# Reshaping a nanobody against a Streptomycetaceae helicase associated domain

The target is a helicase associated domain-containing protein from Streptomycetaceae, possibly just one domain of it.

Target sequence: MERARRRERARSSQWTTTWASNLAAARQYAERGGHLDVPRSHVETIDGTAHTLGIFIANQRARRAGLAPERVAELTALGMRWG

Starting nanobody, numbered sequentially along the chain: QVQLVETGGGLVQAGGSLRLSCAASGNNLRVYAMGWYRQAPGKQRELVAAINNLGEAGYADSVQGRFTISRDNAKNAVYLQMNSLTPEDTAVYFCNARPLSLRPRSDRYNYWGQGTQVTVSS

The two are predicted to dock like this:
């Protein structure tokens, strides 16, 4: 029981951190230019950690219909264009 | 630089509706991504809805299906239709604009209105 709860918390924390960390990379990029038209090959570095932001953004744009509404809102607020 | 003024707030009973308006001056809204945020007492300001210059919109989970953001570039305005209101929607609502241009006019990444109070009584 205790190990299952620990794994569930760890898995949940890593998932939240992964989205949060990609969103932070997107925010940093958008703060420079106001948009998320990120070249597919672009890598964004935050605190020494590299994020393949171009691929991240392309994937979210391609999979918009399956995104949670709040994730769509967060990216739209940063200047994401979906179409 | 754009100036934003929110109107349409007020007191409404639970289950009721309000429509907020955000009038912009000083620049054309078509060059901004727009959003509505809210802040309840003792809480951080949170995103409610956003709309880009193509009219594509997204919503916080807590308001999905109840609120609708829209923009009218001809009137230089953005709106938030709020239906099925509950006391948890009570907050000051702020309009936000973010420039979509690299051109460095640009002193600010965010422009904010002064806010309009929405109070939902039970």
């Amino acid at each position: 029981m205790e190990r299952a709860r620990r794994r569930e918390r760890a898995r949940s924390s890593q998932w939240t951190t992964t989205w949060a960390s990609n969103l932070a990379a997107a925010r940093q990029y958008a703060e420079r230019g106001g948009h998320l038209d990120v070249p597919r090959s672009h890598v964004e570095t935050i605190d020494g950690t590299a994020h393949t932001l171009g691929i991240f953004i392309a994937n979210q744009r391609a999979r918009r219909a399956g995104l949670a509404p709040e994730r769509v809102a967060e990216l739209t607020a940063l200047g994401m264009r979906w179409g | 630089q754009v100036q934003l003024v929110e109107t349409g707030g007020g007191l409404v009973q639970a289950g009721g509706s309000l429509r907020l308006s955000c009038a912009a001056s000083g620049n054309n809204l078509r060059v901004y991504a727009m959003g509505w945020y809210r802040q309840a007492p003792g809480k951080q300001r949170e995103l409610v809805a956003a709309i880009n210059n193509l009219g594509e919109a997204g919503y916080a989970d807590s308001v999905q299906g109840r609120f609708t953001i829209s923009r009218d570039n001809a009137k230089n305005a953005v709106y938030l239709q709020m239906n099925s209101l509950t006391p948890e929607d009570t907050a000051v609502y702020f309009c936000n604009a973010r420039p979509l241009s690299l051109r460095p006019r640009s002193d600010r990444y965010n422009y904010w209105g002064q806010g309009t109070q929405v109070t939902v009584s039970s």

All structures and binding effects here are computed by a model, not measured.

## CDR2 and its neighbors

The first mutant pairs Ala57Val with Gly58Glu in the binder's CDR2. Ala57 grazes the target's Arg64 and Val72, and Gly58 skims its Val72, Ala73 and Thr76. The predicted hold on the target is far looser than the starting design's, so both swaps are dropped. No reliable pose emerges. There may be little room for larger side chains against this helix, though either swap could be responsible.

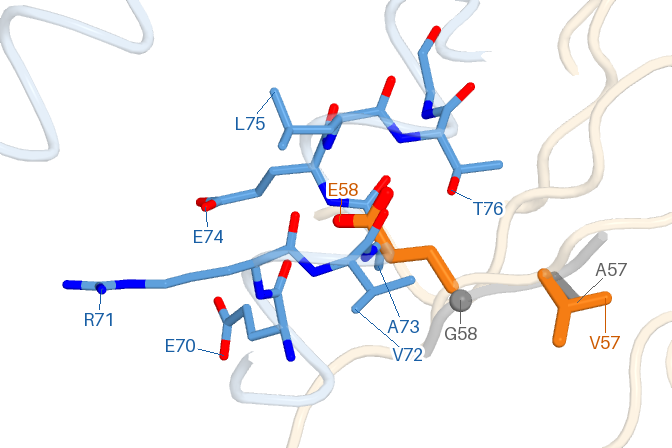
Ala57Val and Gly58Glu overlaid on the earlier pose beside target residues Glu70 to Ala77, with old side chains gray, new ones orange and the target blue. Only one of the repeated predictions is pictured each time, with dashes for its possible hydrogen bonds; the description keeps to bonds found in a majority of the models.

Asn53Asp changes a CDR2 residue with no steady target contact. This mutant is predicted to be a far stronger binder and becomes the working design. Asp53 forms a salt bridge with the target's Arg81. Aspartate is nearly the same shape as asparagine, so it probably adds a complementary charge without crowding anything.

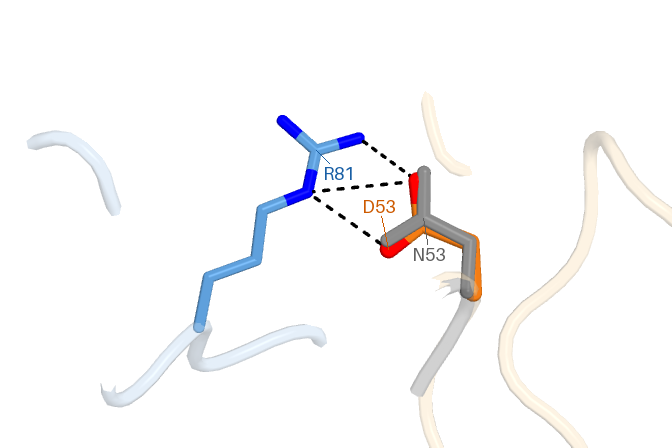
Asn53Asp with target Arg81.

Next come Asn52Arg and, in CDR3, Leu100Ile. Asn52 hydrogen-bonds to the backbone of target Met80, while Leu100 brushes the target's Gly33 to His35, Gly79 and Arg81. The mutant is expected to bind far less tightly than the working design, and the model cannot place it with confidence. A long, positive arginine may fit poorly beside target Arg81, but its effect is not isolated.

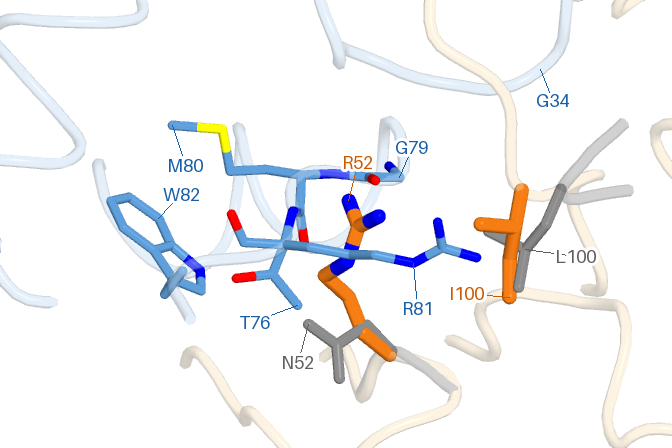
Asn52Arg and Leu100Ile overlaid on the earlier pose, near target Gly34, Thr76 and Gly79 to Trp82.

Arg98Ile and Leu102Tyr both fall in CDR3. Arg98 hydrogen-bonds to the backbone of target Ala77, and Leu102 rests on target Gly33, sharing a backbone hydrogen bond with it. The modelled hold is looser, so neither is kept. Ile98 lies against target Leu78, while Tyr102 only skims target Arg32 and Gly33. Both hydrogen bonds disappear, as do framework contacts with target Pro69 and Glu70, and these losses may together explain the decline.

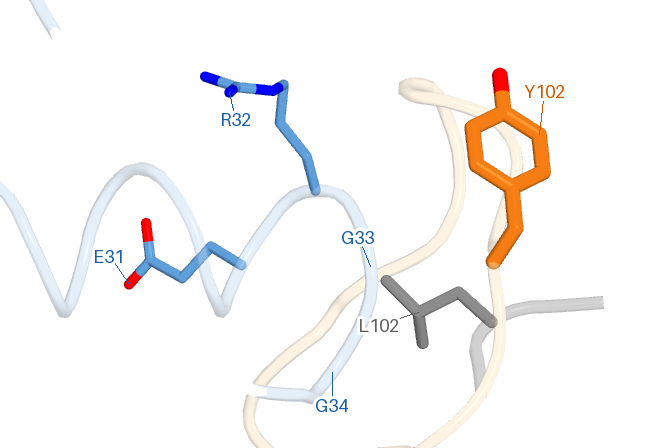
Leu102Tyr beside target Glu31 to Gly34.

Asn52Leu, at the residue bonded to target Met80, comes with Ser101Asn, where the CDR3 serine grazes target Gly33 and Gly34. The result is a far weaker predicted binder, with no dependable pose. Leucine is close to asparagine in size, but its side chain cannot hydrogen-bond. That is a plausible cause, although Asn101 may contribute.

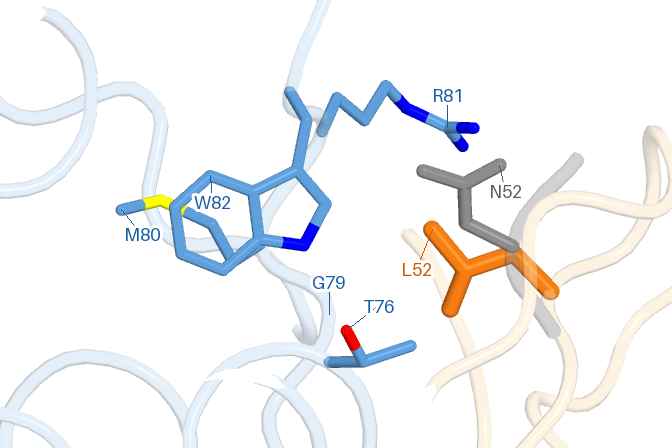
Asn52Leu near target Thr76 and Gly79 to Trp82.

Ala50Met alters a CDR2 residue nestled against the target's Thr76 and Ala77. This mutant is computed to bind far less tightly, and no convincing complex forms. As the only swap, methionine accounts for the loss, probably because the space against the helix holds little more than a methyl group.

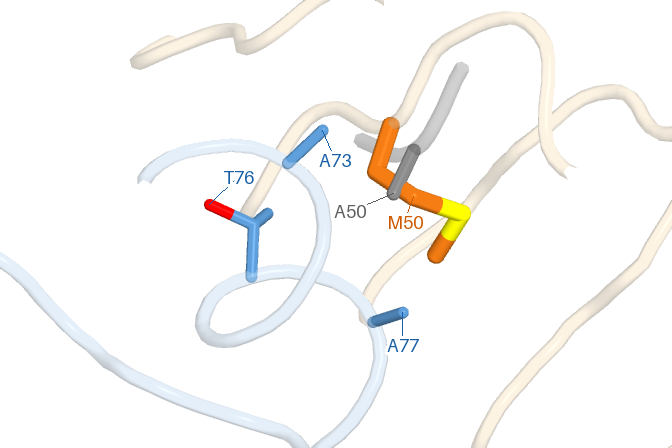
Ala50Met facing target Ala73, Thr76 and Ala77.

Glu56Pro is paired with Leu102Ile. In CDR2, Glu56 leans on target Trp82 and hydrogen-bonds to the backbone of Trp82 and Gly83, while Leu102 holds target Gly33. The predicted grip is far looser, and the working design stays. Pro56 still touches Trp82 but makes neither bond, and Ile102 moves to target His35. The Asp53 salt bridge also vanishes, suggesting that the binder has shifted on the target's tail.

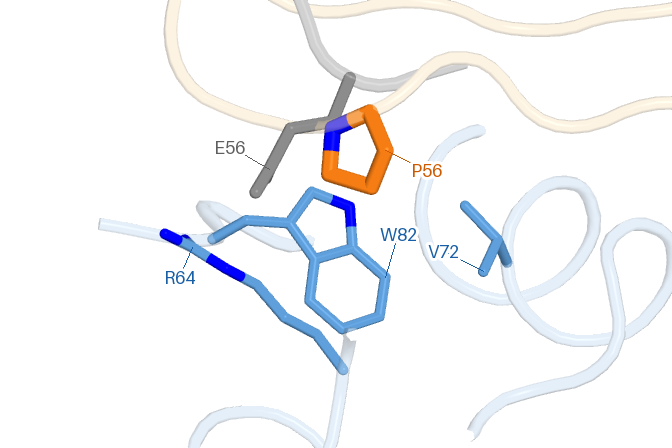
Glu56Pro with target Arg64, Val72 and Trp82, the old binder overlaid on the new pose.

## CDR1, CDR3 and the surface between them

Asn28Ile changes a CDR1 residue with no regular target contact, and Leu100Arg replaces the leucine that brushes the target's loops around Gly34 and Arg81. The mutant is a stronger predicted binder and becomes the working design. Neither new side chain touches the target steadily. Instead, the binder's Tyr32 settles against target Gly34, His35 and Arg81, while the Leu102 backbone bond and framework contacts with target Pro69 and Glu70 are lost. The benefit may be indirect and cannot be assigned to either swap.

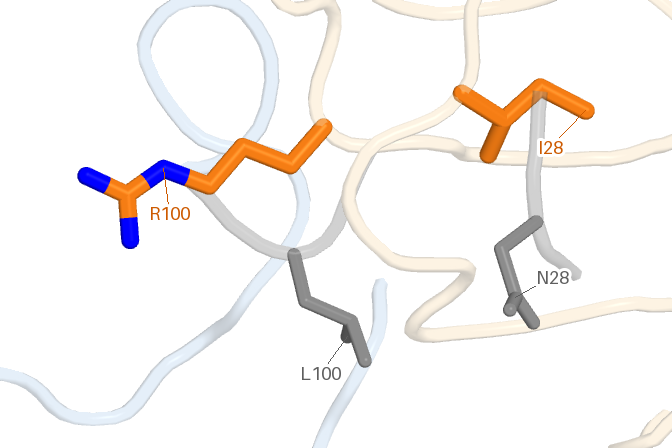
Asn28Ile and Leu100Arg, the old binder overlaid on the new pose, with no target residue close enough to draw.

Ala50Ile returns to the alanine facing target Thr76 and Ala77. It is predicted to bind far less tightly than the working design. Ile50 reaches target Ala73 as well, but the binder's framework Leu47 loses contact with target Glu74 and Ala77. As with methionine, excess bulk is the likely problem: a side chain can touch more residues while prying its neighbors away.

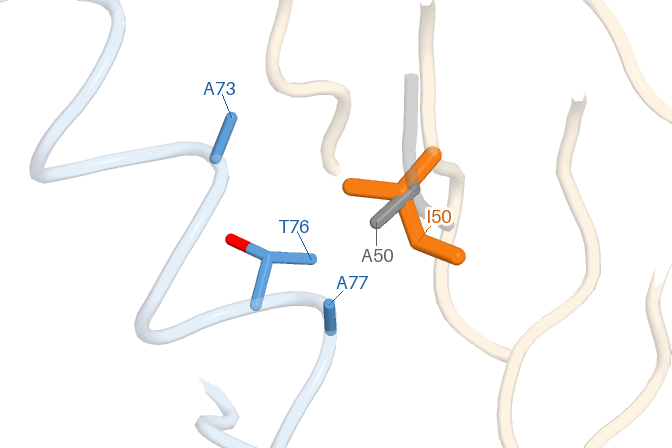
Ala50Ile against target Ala73, Thr76 and Ala77.

Tyr32Asp and Ile51Asp add two negative charges. Tyr32 covers target Gly33 to His35 and Arg81, whereas CDR2's Ile51 just reaches target Thr76. The computed hold is looser, and the pair is discarded. Both aspartates make only glancing contact, although the binder's Arg100 gains a salt bridge to target Asp37. Losing the aromatic ring or placing a poorly paired charge at either site might outweigh that gain.

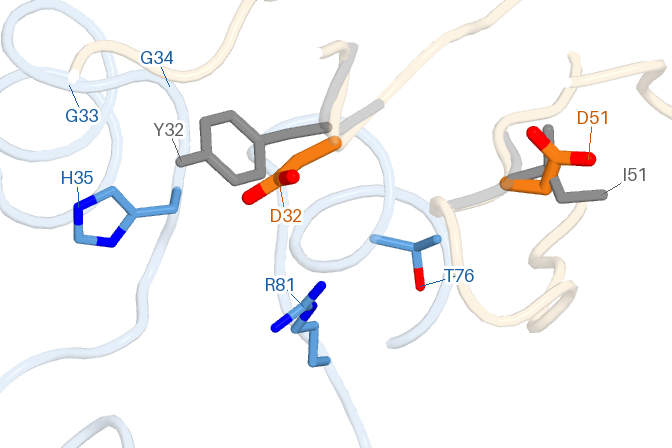
Tyr32Asp and Ile51Asp with target Gly33 to His35, Thr76 and Arg81.

Pro99Ile and Tyr109Thr both sit in CDR3. Pro99 has no lasting target contact, while Tyr109 lies against target Glu31 and hydrogen-bonds to it. This mutant is modelled as a stronger binder and takes over as the working design. Thr109 bonds to the backbone of target Ala30 and Glu31 and tucks against Gly33 and Gly34. A short hydroxyl side chain seems suited to the exposed backbone at this helix end. Ile99 makes no steady contact, but it could help by reshaping the loop.

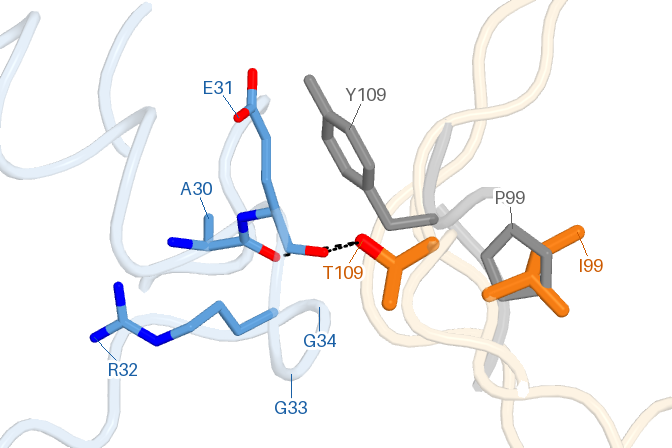
Pro99Ile and Tyr109Thr near target Ala30 to Gly34.

Leu29Phe changes a CDR1 residue that makes no consistent contact with the target. It is expected to bind about as tightly as the working design and is not adopted. Phe29 also stays clear of the target, which probably explains the indifference.

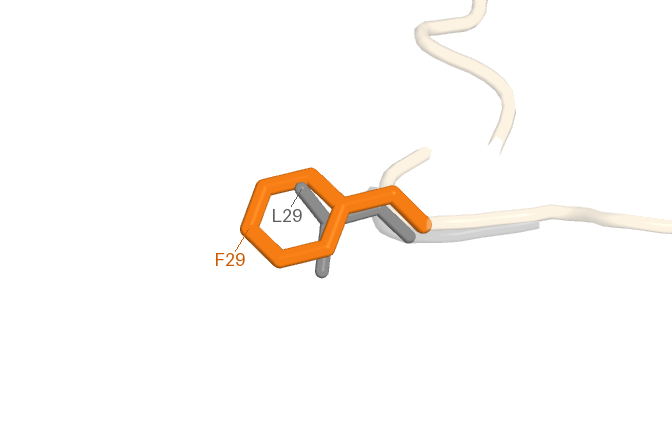
Leu29Phe, with no target residue near enough to show.

Arg30Glu reverses a CDR1 charge that sits near the similarly charged target Arg81. The predicted hold is neither firmer nor looser, so Arg30 stays. Glu30 does form a salt bridge with Arg81. Perhaps a second partner adds little when Asp53 already pairs with that arginine.

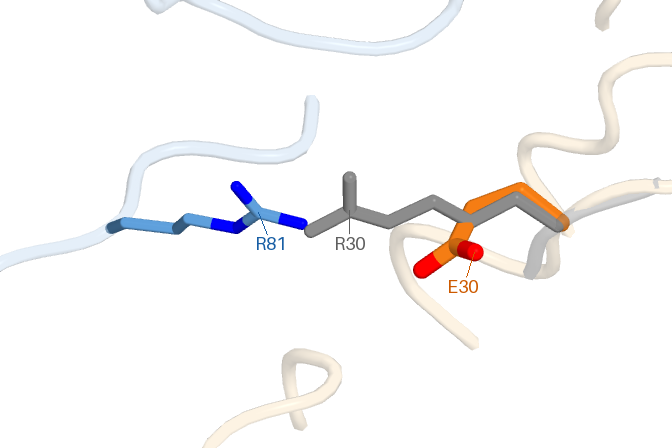
Arg30Glu with target Arg81.

Arg98Lys changes a residue that now lies against target Gly34 and Leu78, near the positive Arg27. The mutant is an equally effective binder in the prediction and is not carried forward. Lys98 only grazes target Ala77 and Leu78, but the binder's Arg30 gains a bond to the target's Gly33 backbone, and the binder's Ala33 meets target Ala77. These gains may offset the lighter contact.

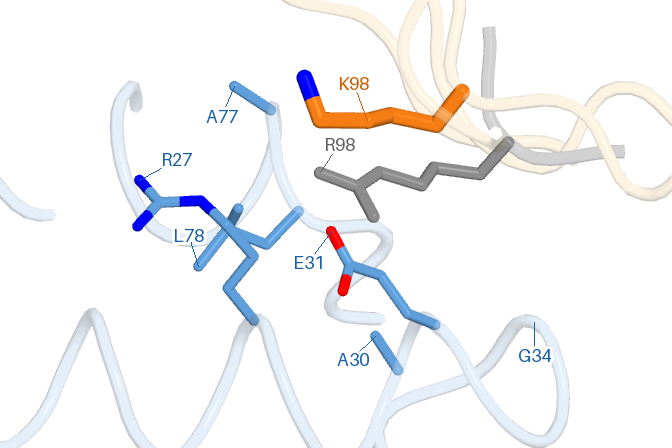
Arg98Lys among target Arg27, Ala30, Glu31, Gly34, Ala77 and Leu78.

## Along the target's last helix and tail

Ile51Val and Gly58Arg alter residues in light contact with the target helix, Ile51 at Thr76 and Gly58 at Val72 and Ala73. The mutant is predicted to bind far less tightly than the working design, and its pose is unresolved. Both mutants that enlarge position 58 fare badly, with opposite charges, which hints at crowding, though each carries another swap.

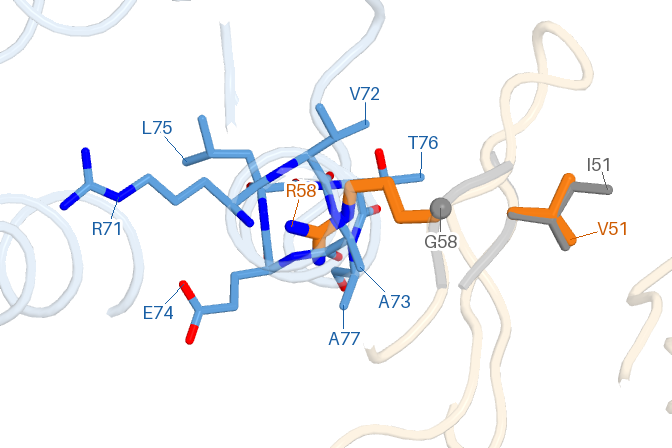
Ile51Val and Gly58Arg overlaid on the earlier pose, beside target Arg71 to Ala77.

Tyr32Ser replaces the ring lying on target Gly34 and His35, and Ile51Gln replaces the side chain grazing target Thr76. The modelled hold is about the same, so the working design is unchanged. Ser32 hydrogen-bonds to the Gly34 backbone, the binder's Arg100 picks up contact with His35, and Gln51 still just reaches Thr76. The ring is apparently dispensable, so the earlier aspartate pair may have suffered more from its charges.

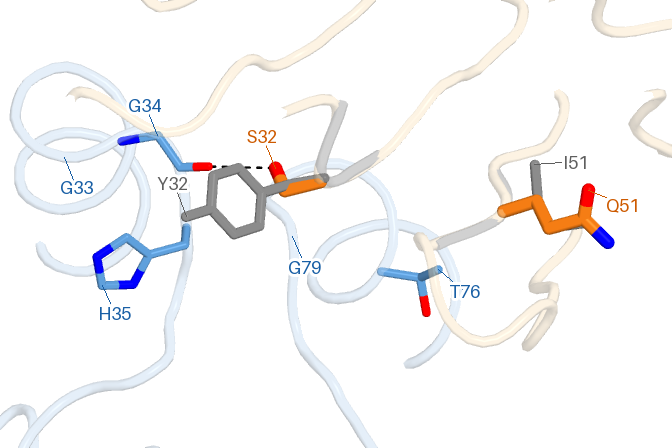
Tyr32Ser and Ile51Gln with target Gly33 to His35, Thr76 and Gly79.

Glu56Ser removes the glutamate bonded to the target's Trp82 and Gly83 backbone, and Arg98Ile the arginine against target Gly34 and Leu78. This is a far weaker predicted binder. Ser56 only brushes target Thr76 and Trp82, and Ile98 retains just Gly34. Serine is probably too short to reach the tail's backbone, but Ile98 also featured in an earlier setback and may share the blame.

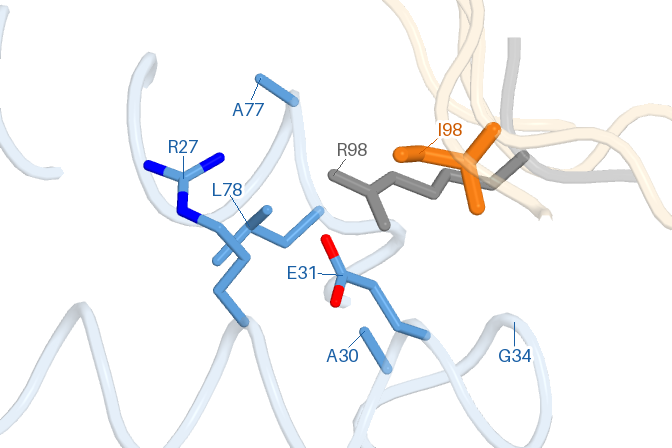
Arg98Ile near target Arg27, Ala30, Glu31, Gly34, Ala77 and Leu78.

Arg30Ala trims the CDR1 arginine near target Arg81. It is computed to bind about as tightly as the working design and is set aside. Ala30 has no steady contact. With positive, negative and neutral residues performing alike, this position seems to contribute little.

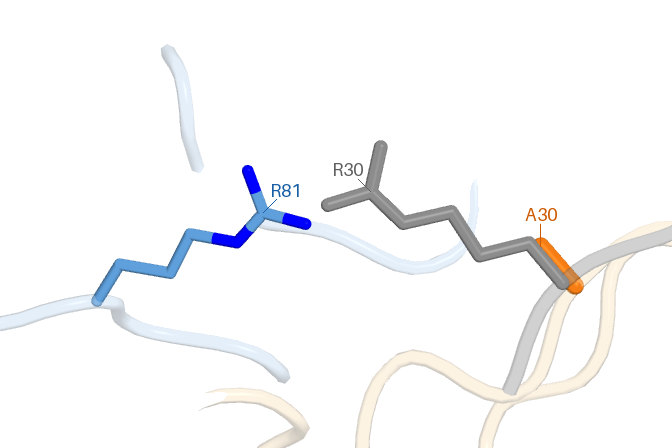
Arg30Ala with target Arg81.

Asn52Leu and Asp53Ile replace the residues that bond to the target's Met80 backbone and pair with its Arg81. The predicted hold is far looser, and neither swap is kept. Leu52 lies against target Thr76, Gly79 and Arg81, while Ile53 finds no steady partner. The binder's Ala50 also loses target Thr76, and its Leu54 loses Arg81. Nonpolar contact seems a poor substitute for the two polar links.

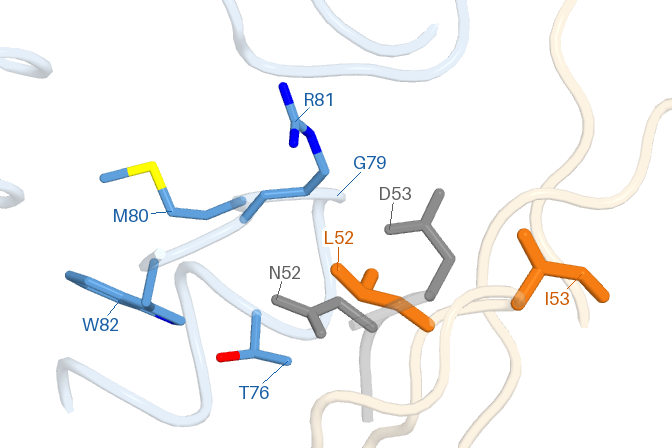
Asn52Leu and Asp53Ile near target Thr76 and Gly79 to Trp82.

## What this target wants

The best design carries Asn28Ile, Asn53Asp, Pro99Ile, Leu100Arg and Tyr109Thr. It is predicted to bind far better than the starting nanobody, with a confidently modelled interface.

Final sequence: QVQLVETGGGLVQAGGSLRLSCAASGNILRVYAMGWYRQAPGKQRELVAAINDLGEAGYADSVQGRFTISRDNAKNAVYLQMNSLTPEDTAVYFCNARIRSLRPRSDRTNYWGQGTQVTVSS

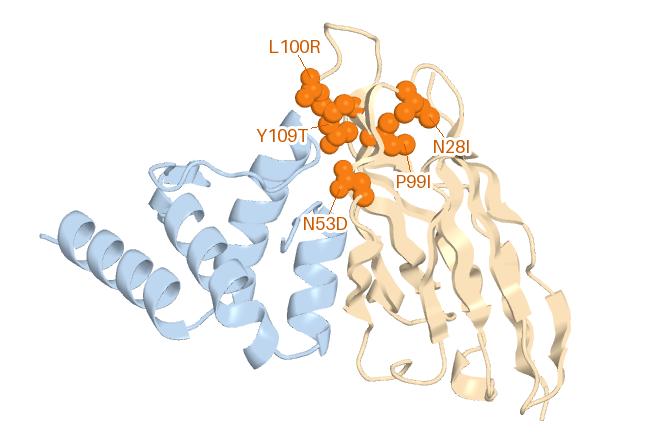
The final complex, with the target pale blue, the binder pale orange and side chains that differ from the start as orange spheres.

The predictions favor a polar CDR2 against the target's tail. Aspartate at binder position 53, paired with target Arg81, is the one improvement traced to a single swap. Asn52 and Glu56 bond to the tail's backbone, and every mutant replacing either fares far worse, though always alongside another swap.

Against the target's Val72 to Ala77 helix, the predictions favor a close fit, with the binder's Leu47 beside a small Ala50 and probably Gly58. At the target's Ala30 to Gly34 turn, they favor the binder's Thr109, which arrives with Ile99, and a long basic residue at 98. Ile28 and Arg100 help as a pair, for unclear reasons. Positions 29 and 30 tolerate the swaps tried, and Ser32 with Gln51 is also accepted.

The changes that the predictions discourage are bulk at binder position 50 and probably 58, aspartates at 32 and 51 together, and trading CDR2's polar links for nonpolar contact.